The binder covers a largely hydrophobic surface of a DUF721 domain-containing protein, running from a loop across a helix to the edge of a β-strand. It is a nanobody (VHH), and it meets this surface with all three CDR loops and a little framework.

Target sequence: MKNIREILSSRRVFGGIKIENLMILDCVWKKEMKDFSSYCDVHSIEGRILFVKVASSVIRNEMYIKKDEIIKRINKHFNYNFIKDIKFI

Starting binder: EVQLVESGGGLVQAGESLRLSCAASGSTSNILLMGWYRQPPGKQREGVAAINSGGLILYAESVKGRFAISKANAKNTVYLQMNSLRPEDTAVYYCKVDLESDDYWGQGTQVTVSS

All structures and outcomes here come from computational prediction, and none has been measured in an experiment. Numbering is sequential along each chain and follows no antibody scheme. Each trial mutates the working design, the best binder so far, and is compared with it. Mutations carry forward only when they come out ahead.

At the start, binder Ile57 pairs backbone to backbone with target His43 and Ile45, flanked by the hydrophobic contacts of binder Leu56 and Leu58. CDR1 rests on the target helix, and Asp98 in CDR3 forms a salt bridge with target Arg12.

## Trial 1: Leu56→Trp

Leu56→Trp, in CDR2, comes out behind in the prediction. The leucine lies against target Leu22, Val42, Ser44 and Ile45, whereas the tryptophan variant cannot be placed reliably on the target. The larger ring may be hard to accommodate in this sequence, but there are no dependable contacts to confirm that.

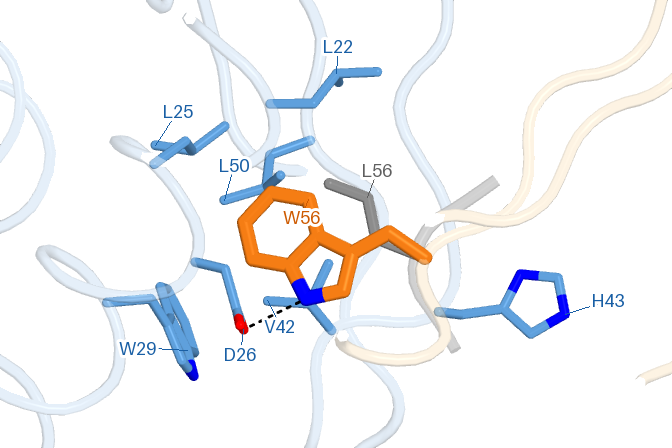
Leu56→Trp near target Leu22, Trp29 and Val42, with the old side chain gray, the new one orange and target residues blue. Only one of the repeated predictions is pictured each time, with dashes for its possible hydrogen bonds; the description keeps to bonds found in a majority of the models.

## Trial 2: Asn52→Ser + Ile57→Gln

With Asn52→Ser + Ile57→Gln in CDR2, the binder comes out far ahead in the prediction and becomes the working design. Serine keeps the hydrogen bond to target Asp26 and gives up one to the backbone of target Leu22, while binder Ser53 gains its own bond to Asp26. Glutamine preserves the strand pairing and extends packing from target Ser44 to His43. Binder Leu56 and Leu58 lose some packing. A better fit at either the helix or the strand could explain the gain, and the two mutations cannot be separated.

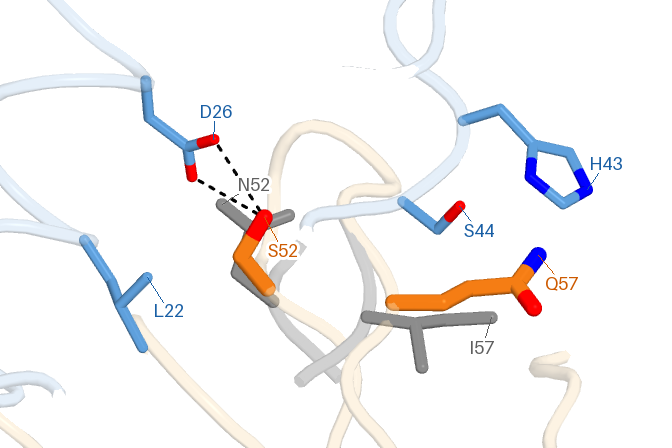
Asn52→Ser + Ile57→Gln with target Leu22, Asp26, His43 and Ser44.

## Trial 3: Ser53→Gly

Ser53→Gly comes out about level and is not kept. The CDR2 hydrogen bond from this position to target Asp26 disappears, while CDR1 gains contact with target Ile19 and Leu22. The bond is either dispensable or offset by that packing.

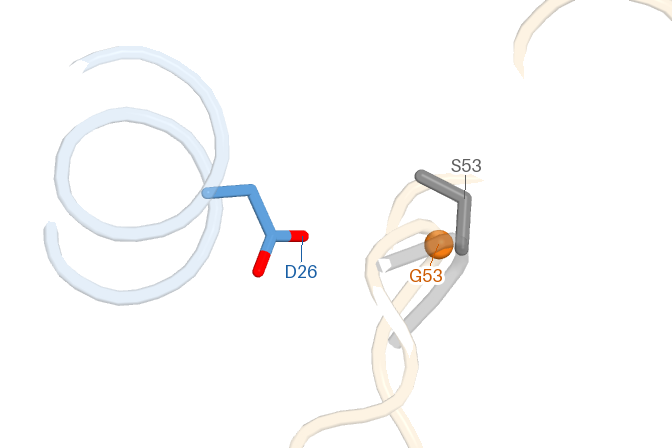
Ser53→Gly beside target Asp26.

## Trial 4: Glu100→Ile

In CDR3, Glu100→Ile leaves the prediction essentially unchanged. Both residues hydrogen-bond to target Arg12 through their backbone, which probably explains why the side chain matters little.

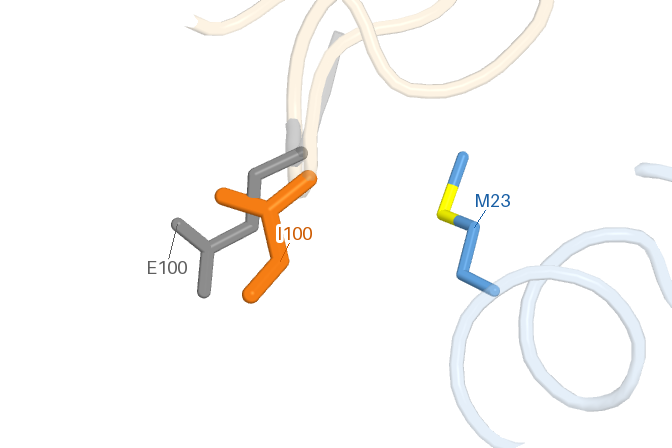
Glu100→Ile near target Met23.

## Trial 5: Leu33→Arg

Leu33→Arg puts the binder far behind in the prediction. The CDR1 leucine rests on target Ile19, and arginine reaches both Ile19 and Leu22, while binder Ser53 loses its bond to target Asp26. Despite the wider contact, placing a charge against hydrophobic side chains is likely costly.

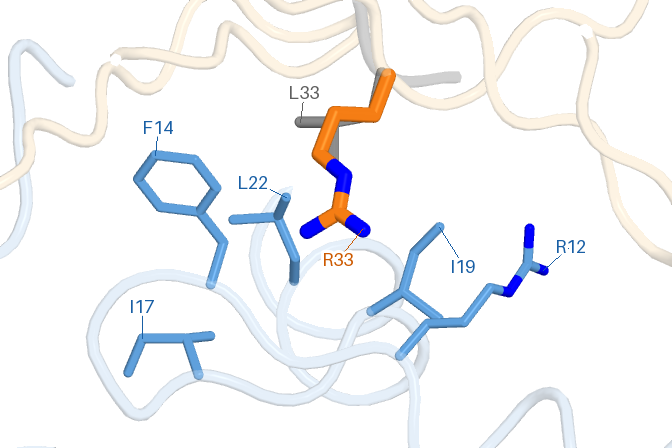
Leu33→Arg among target Phe14, Ile17, Ile19 and Leu22.

## Trial 6: Asp98→Glu

The Asp98→Glu variant comes out behind. The salt bridge to target Arg12 survives, but contact with target Ile19 goes, as do the backbone hydrogen bonds from binder Leu99 and Glu100 to Arg12. One extra methylene seems to shift how CDR3 sits, and some added CDR2 packing does not make up for it.

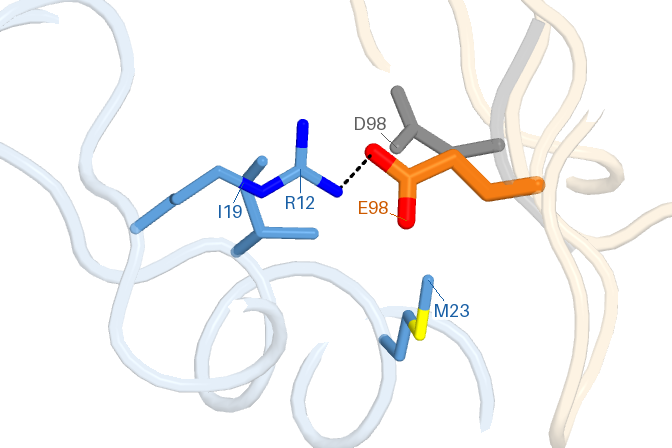
Asp98→Glu with target Arg12, Ile19 and Met23.

## Trial 7: Gln57→Thr

The prediction places Gln57→Thr far behind. Threonine keeps the strand pairing and adds a hydrogen bond to the backbone of target His43, but lacks glutamine's packing against target His43 and Ser44. CDR3 also loses its backbone bonds to target Arg12. The shorter side chain may cover the strand too poorly, even with new packing elsewhere.

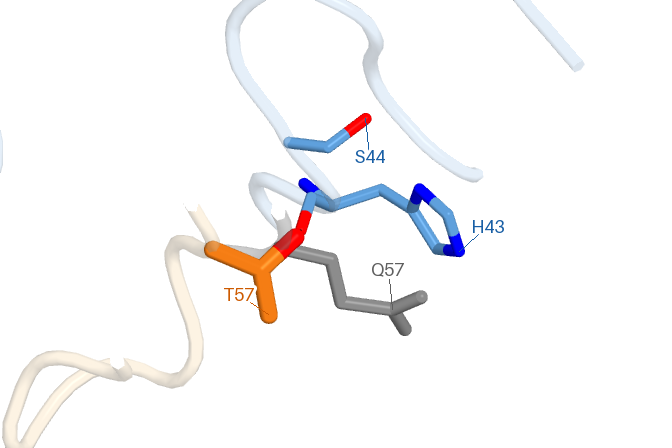
Gln57→Thr beside target His43 and Ser44.

## Trial 8: Ser53→Ala + Leu56→Lys

Together, Ser53→Ala + Leu56→Lys come out far behind. In the working design, the serine bonds to target Asp26 and the leucine lies against target Val42, Ser44 and Ile45. The variant has no trustworthy bound arrangement. A charge at the leucine's hydrophobic site is a plausible cause, though this pair alone cannot establish it.

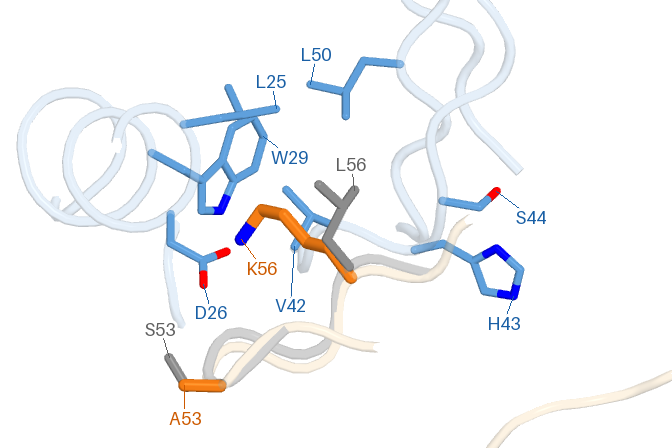
Ser53→Ala + Leu56→Lys, laid onto the earlier design's pose, near target Asp26, Trp29 and Val42.

## Trial 9: Leu33→Ile

Leu33→Ile finishes about even with the working design, so leucine stays. Isoleucine spreads from target Ile19 to Leu22 and Met23, and CDR2 gains contacts, including a bond from binder Ser53 to target Lys30. CDR3 loses its backbone bonds to target Arg12. The gains and losses may cancel, and losing those bonds evidently need not set a design back.

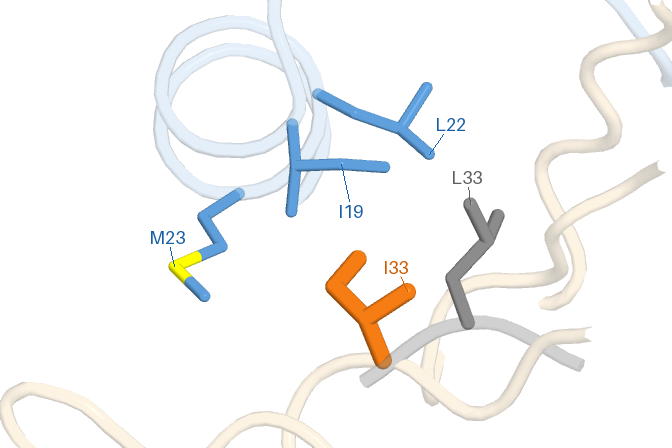
Leu33→Ile with target Ile19, Leu22 and Met23.

## Trial 10: Ser53→Ala

On its own, Ser53→Ala comes out level in the prediction. Alanine has no hydroxyl, but its backbone bonds to target Asp26 instead. This points to Leu56→Lys as the likelier source of the loss in trial 8.

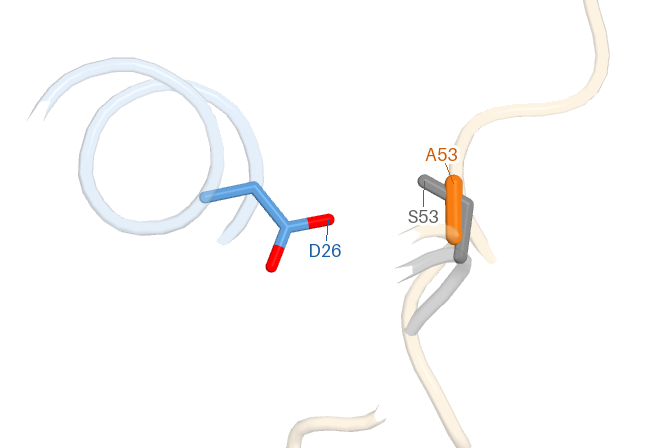
Ser53→Ala beside target Asp26.

## Trial 11: Ser52→His + Lys96→Tyr

Ser52→His + Lys96→Tyr falls far behind in the prediction. Beforehand, the serine bonds to target Asp26 and the CDR3 lysine only grazes target Ile19. Afterwards, the binder's position is too uncertain to read contacts from. Histidine may crowd the helix, but either mutation could be responsible.

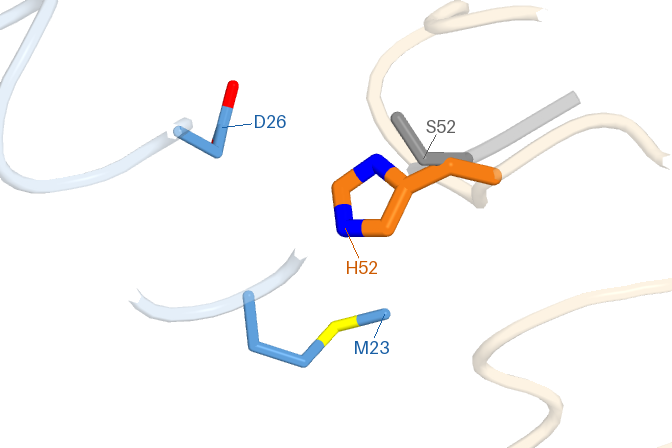
Ser52→His near target Met23 and Asp26.

## Trial 12: Leu32→Ile

Leu32→Ile, in CDR1, comes out ahead and joins the working design. Leucine contacts target Met23, while isoleucine meets both Met23 and Ile19, and neighbouring binder Leu33 now reaches target Leu22. Branching closer to the backbone appears to seat the loop better on the helix's hydrophobic face.

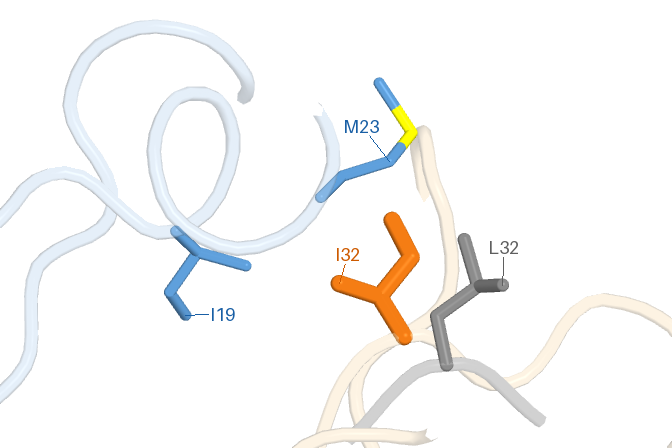
Leu32→Ile with target Ile19 and Met23.

## Trial 13: Leu56→Trp

Leu56→Trp comes out ahead in the prediction this time and is carried forward. Tryptophan retains leucine's contacts with target Val42, Ser44 and Ile45 and adds target Leu25, Trp29, Leu50 and Val52, apparently filling a hydrophobic pocket between helix and strands. Binder Ser53 now bonds to target Asp26 through its backbone, and binder Leu58 leaves target Ile45.

The same mutation comes out behind in trial 1, where the binder lacks Ile32, Ser52 and Gln57. One or more of these presumably lets the ring settle, but the trials do not show which.

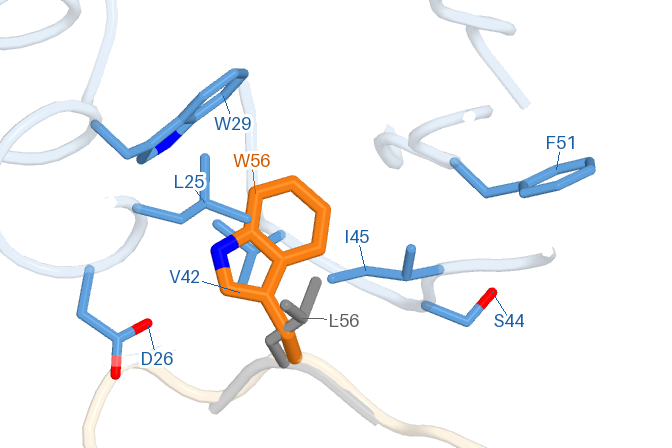
Leu56→Trp among target Leu25, Trp29, Val42 and Ile45.

## Trial 14: Trp56→Leu + Ser101→Gly

Trp56→Leu + Ser101→Gly lands far behind. Leucine keeps only target Val42, Ser44 and Ile45, and binder Ser53 loses its backbone bond to target Asp26. Binder position 101 remains at the fringe, near target Arg12. Given trial 13, emptying the pocket probably contributes, and a more flexible CDR3 may add to the loss.

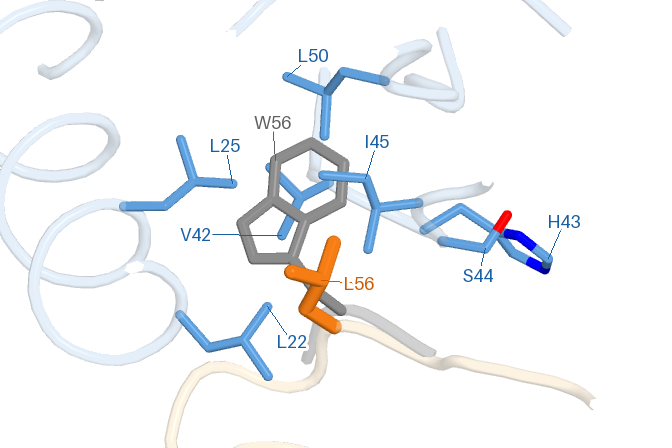
Trp56→Leu with target Leu25, Val42, Ile45 and Leu50.

## Trial 15: Gly55→Ile

With Gly55→Ile, the design comes out far behind in the prediction. Both residues merely brush target Val42 and His43, so the contacts do not explain the drop. The CDR2 turn may need a backbone shape that glycine adopts easily and a β-branched residue resists.

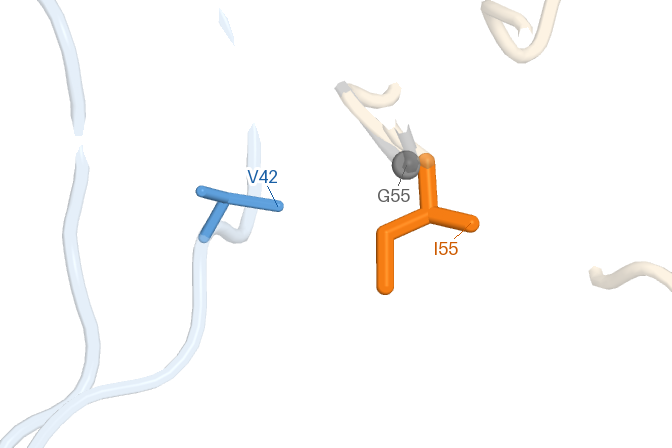
Gly55→Ile near target Val42.

## Trial 16: Ser53→Thr

Ser53→Thr makes no clear difference to the prediction. Serine's backbone bond to target Asp26 gives way to a marginal contact. As with glycine and alanine, this suggests that the position accepts various small residues.

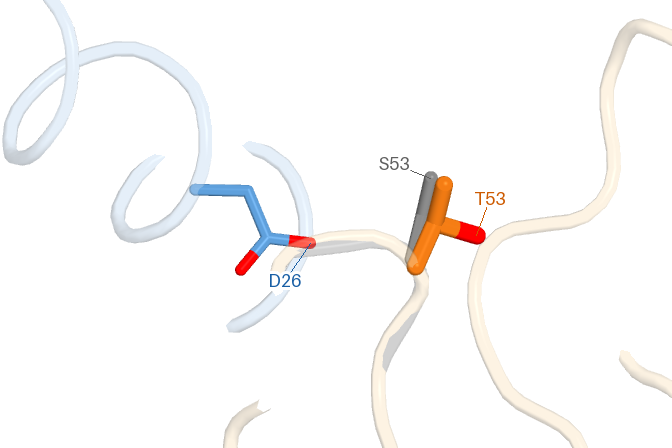
Ser53→Thr beside target Asp26.

## Trial 17: Gly54→Asn + Gln57→Lys

The pair Gly54→Asn + Gln57→Lys comes out behind. Asparagine keeps the backbone bond to target Asp26 and adds packing against Asp26 and target Lys30. Lysine preserves the strand pairing but stops packing against target His43, and binder Leu33 loses target Ile19. The lost His43 packing echoes trial 7, although removing a turn glycine could also be at fault.

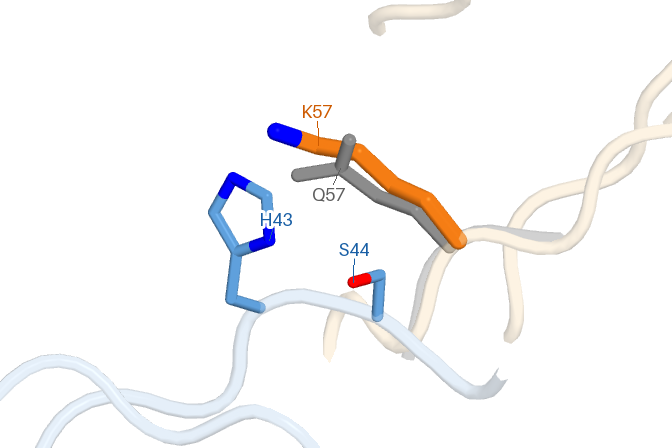
Gln57→Lys beside target His43 and Ser44.

## Trial 18: Glu100→Trp

Glu100→Trp comes out about level in the prediction, and glutamate stays. The backbone bond to target Arg12 persists, and the ring adds contact with target Glu20 and Met23. That extra surface may be too exposed to help.

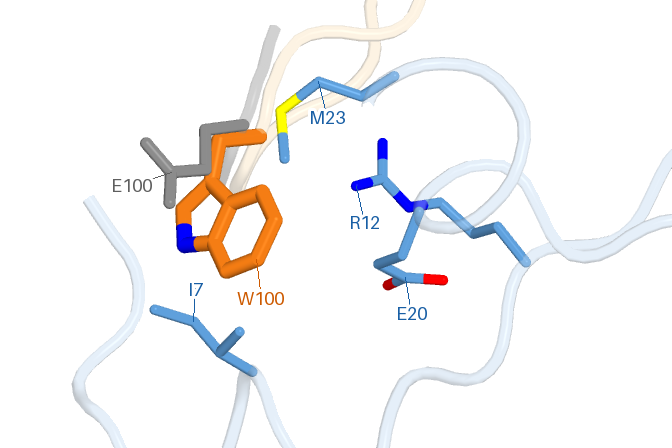
Glu100→Trp with target Arg12, Glu20 and Met23.

## The resulting design

The best design is that of trial 13, carrying Leu32→Ile + Asn52→Ser + Leu56→Trp + Ile57→Gln. It comes out far ahead of the starting binder in the prediction, and its interface is modelled with confidence.

Final binder: EVQLVESGGGLVQAGESLRLSCAASGSTSNIILMGWYRQPPGKQREGVAAISSGGWQLYAESVKGRFAISKANAKNTVYLQMNSLRPEDTAVYYCKVDLESDDYWGQGTQVTVSS

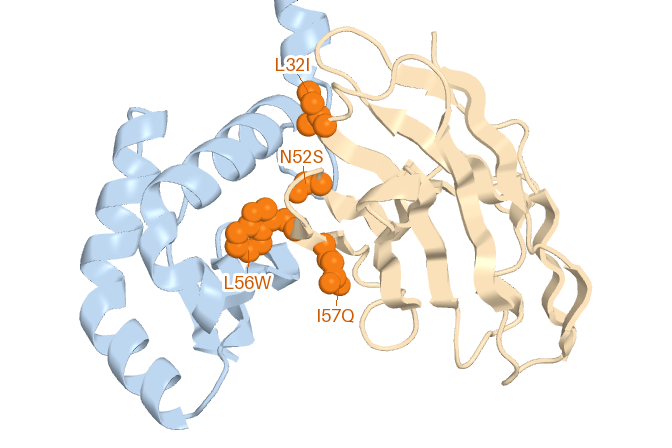
The whole final complex, with the target pale blue, the binder pale orange and side chains that differ from the start as orange spheres.

## What this target wants

The predictions favor an interface centred on CDR2. Binder Trp56 fills the pocket between helix and strands, a benefit seen only with Ile32, Ser52 and Gln57 in place. Binder Gln57 pairs with the strand edge while its side chain covers target His43 and Ser44. Small residues at binder positions 52 to 54 offer hydrogen bonds to target Asp26, and glycine is preferred to isoleucine at 55.

Around this core, they favor hydrophobic side chains against the helix, with isoleucine at binder position 32 and leucine or isoleucine at 33. At binder position 98, the shorter aspartate is the preferred partner for target Arg12. Binder Tyr37, Ala50 and Leu58 cover target Phe14, and binder Lys64 forms a salt bridge with target Glu46, though none of these is tested by mutation. Binder positions 53 and 100 tolerate every single substitution tried, without gain.

The predictions disfavor arginine at binder position 33, threonine at 57 and glutamate at 98, and probably lysine at 56. They reward added contact where a hydrophobic side chain fits a hydrophobic site, but more contact alone does not put a design ahead.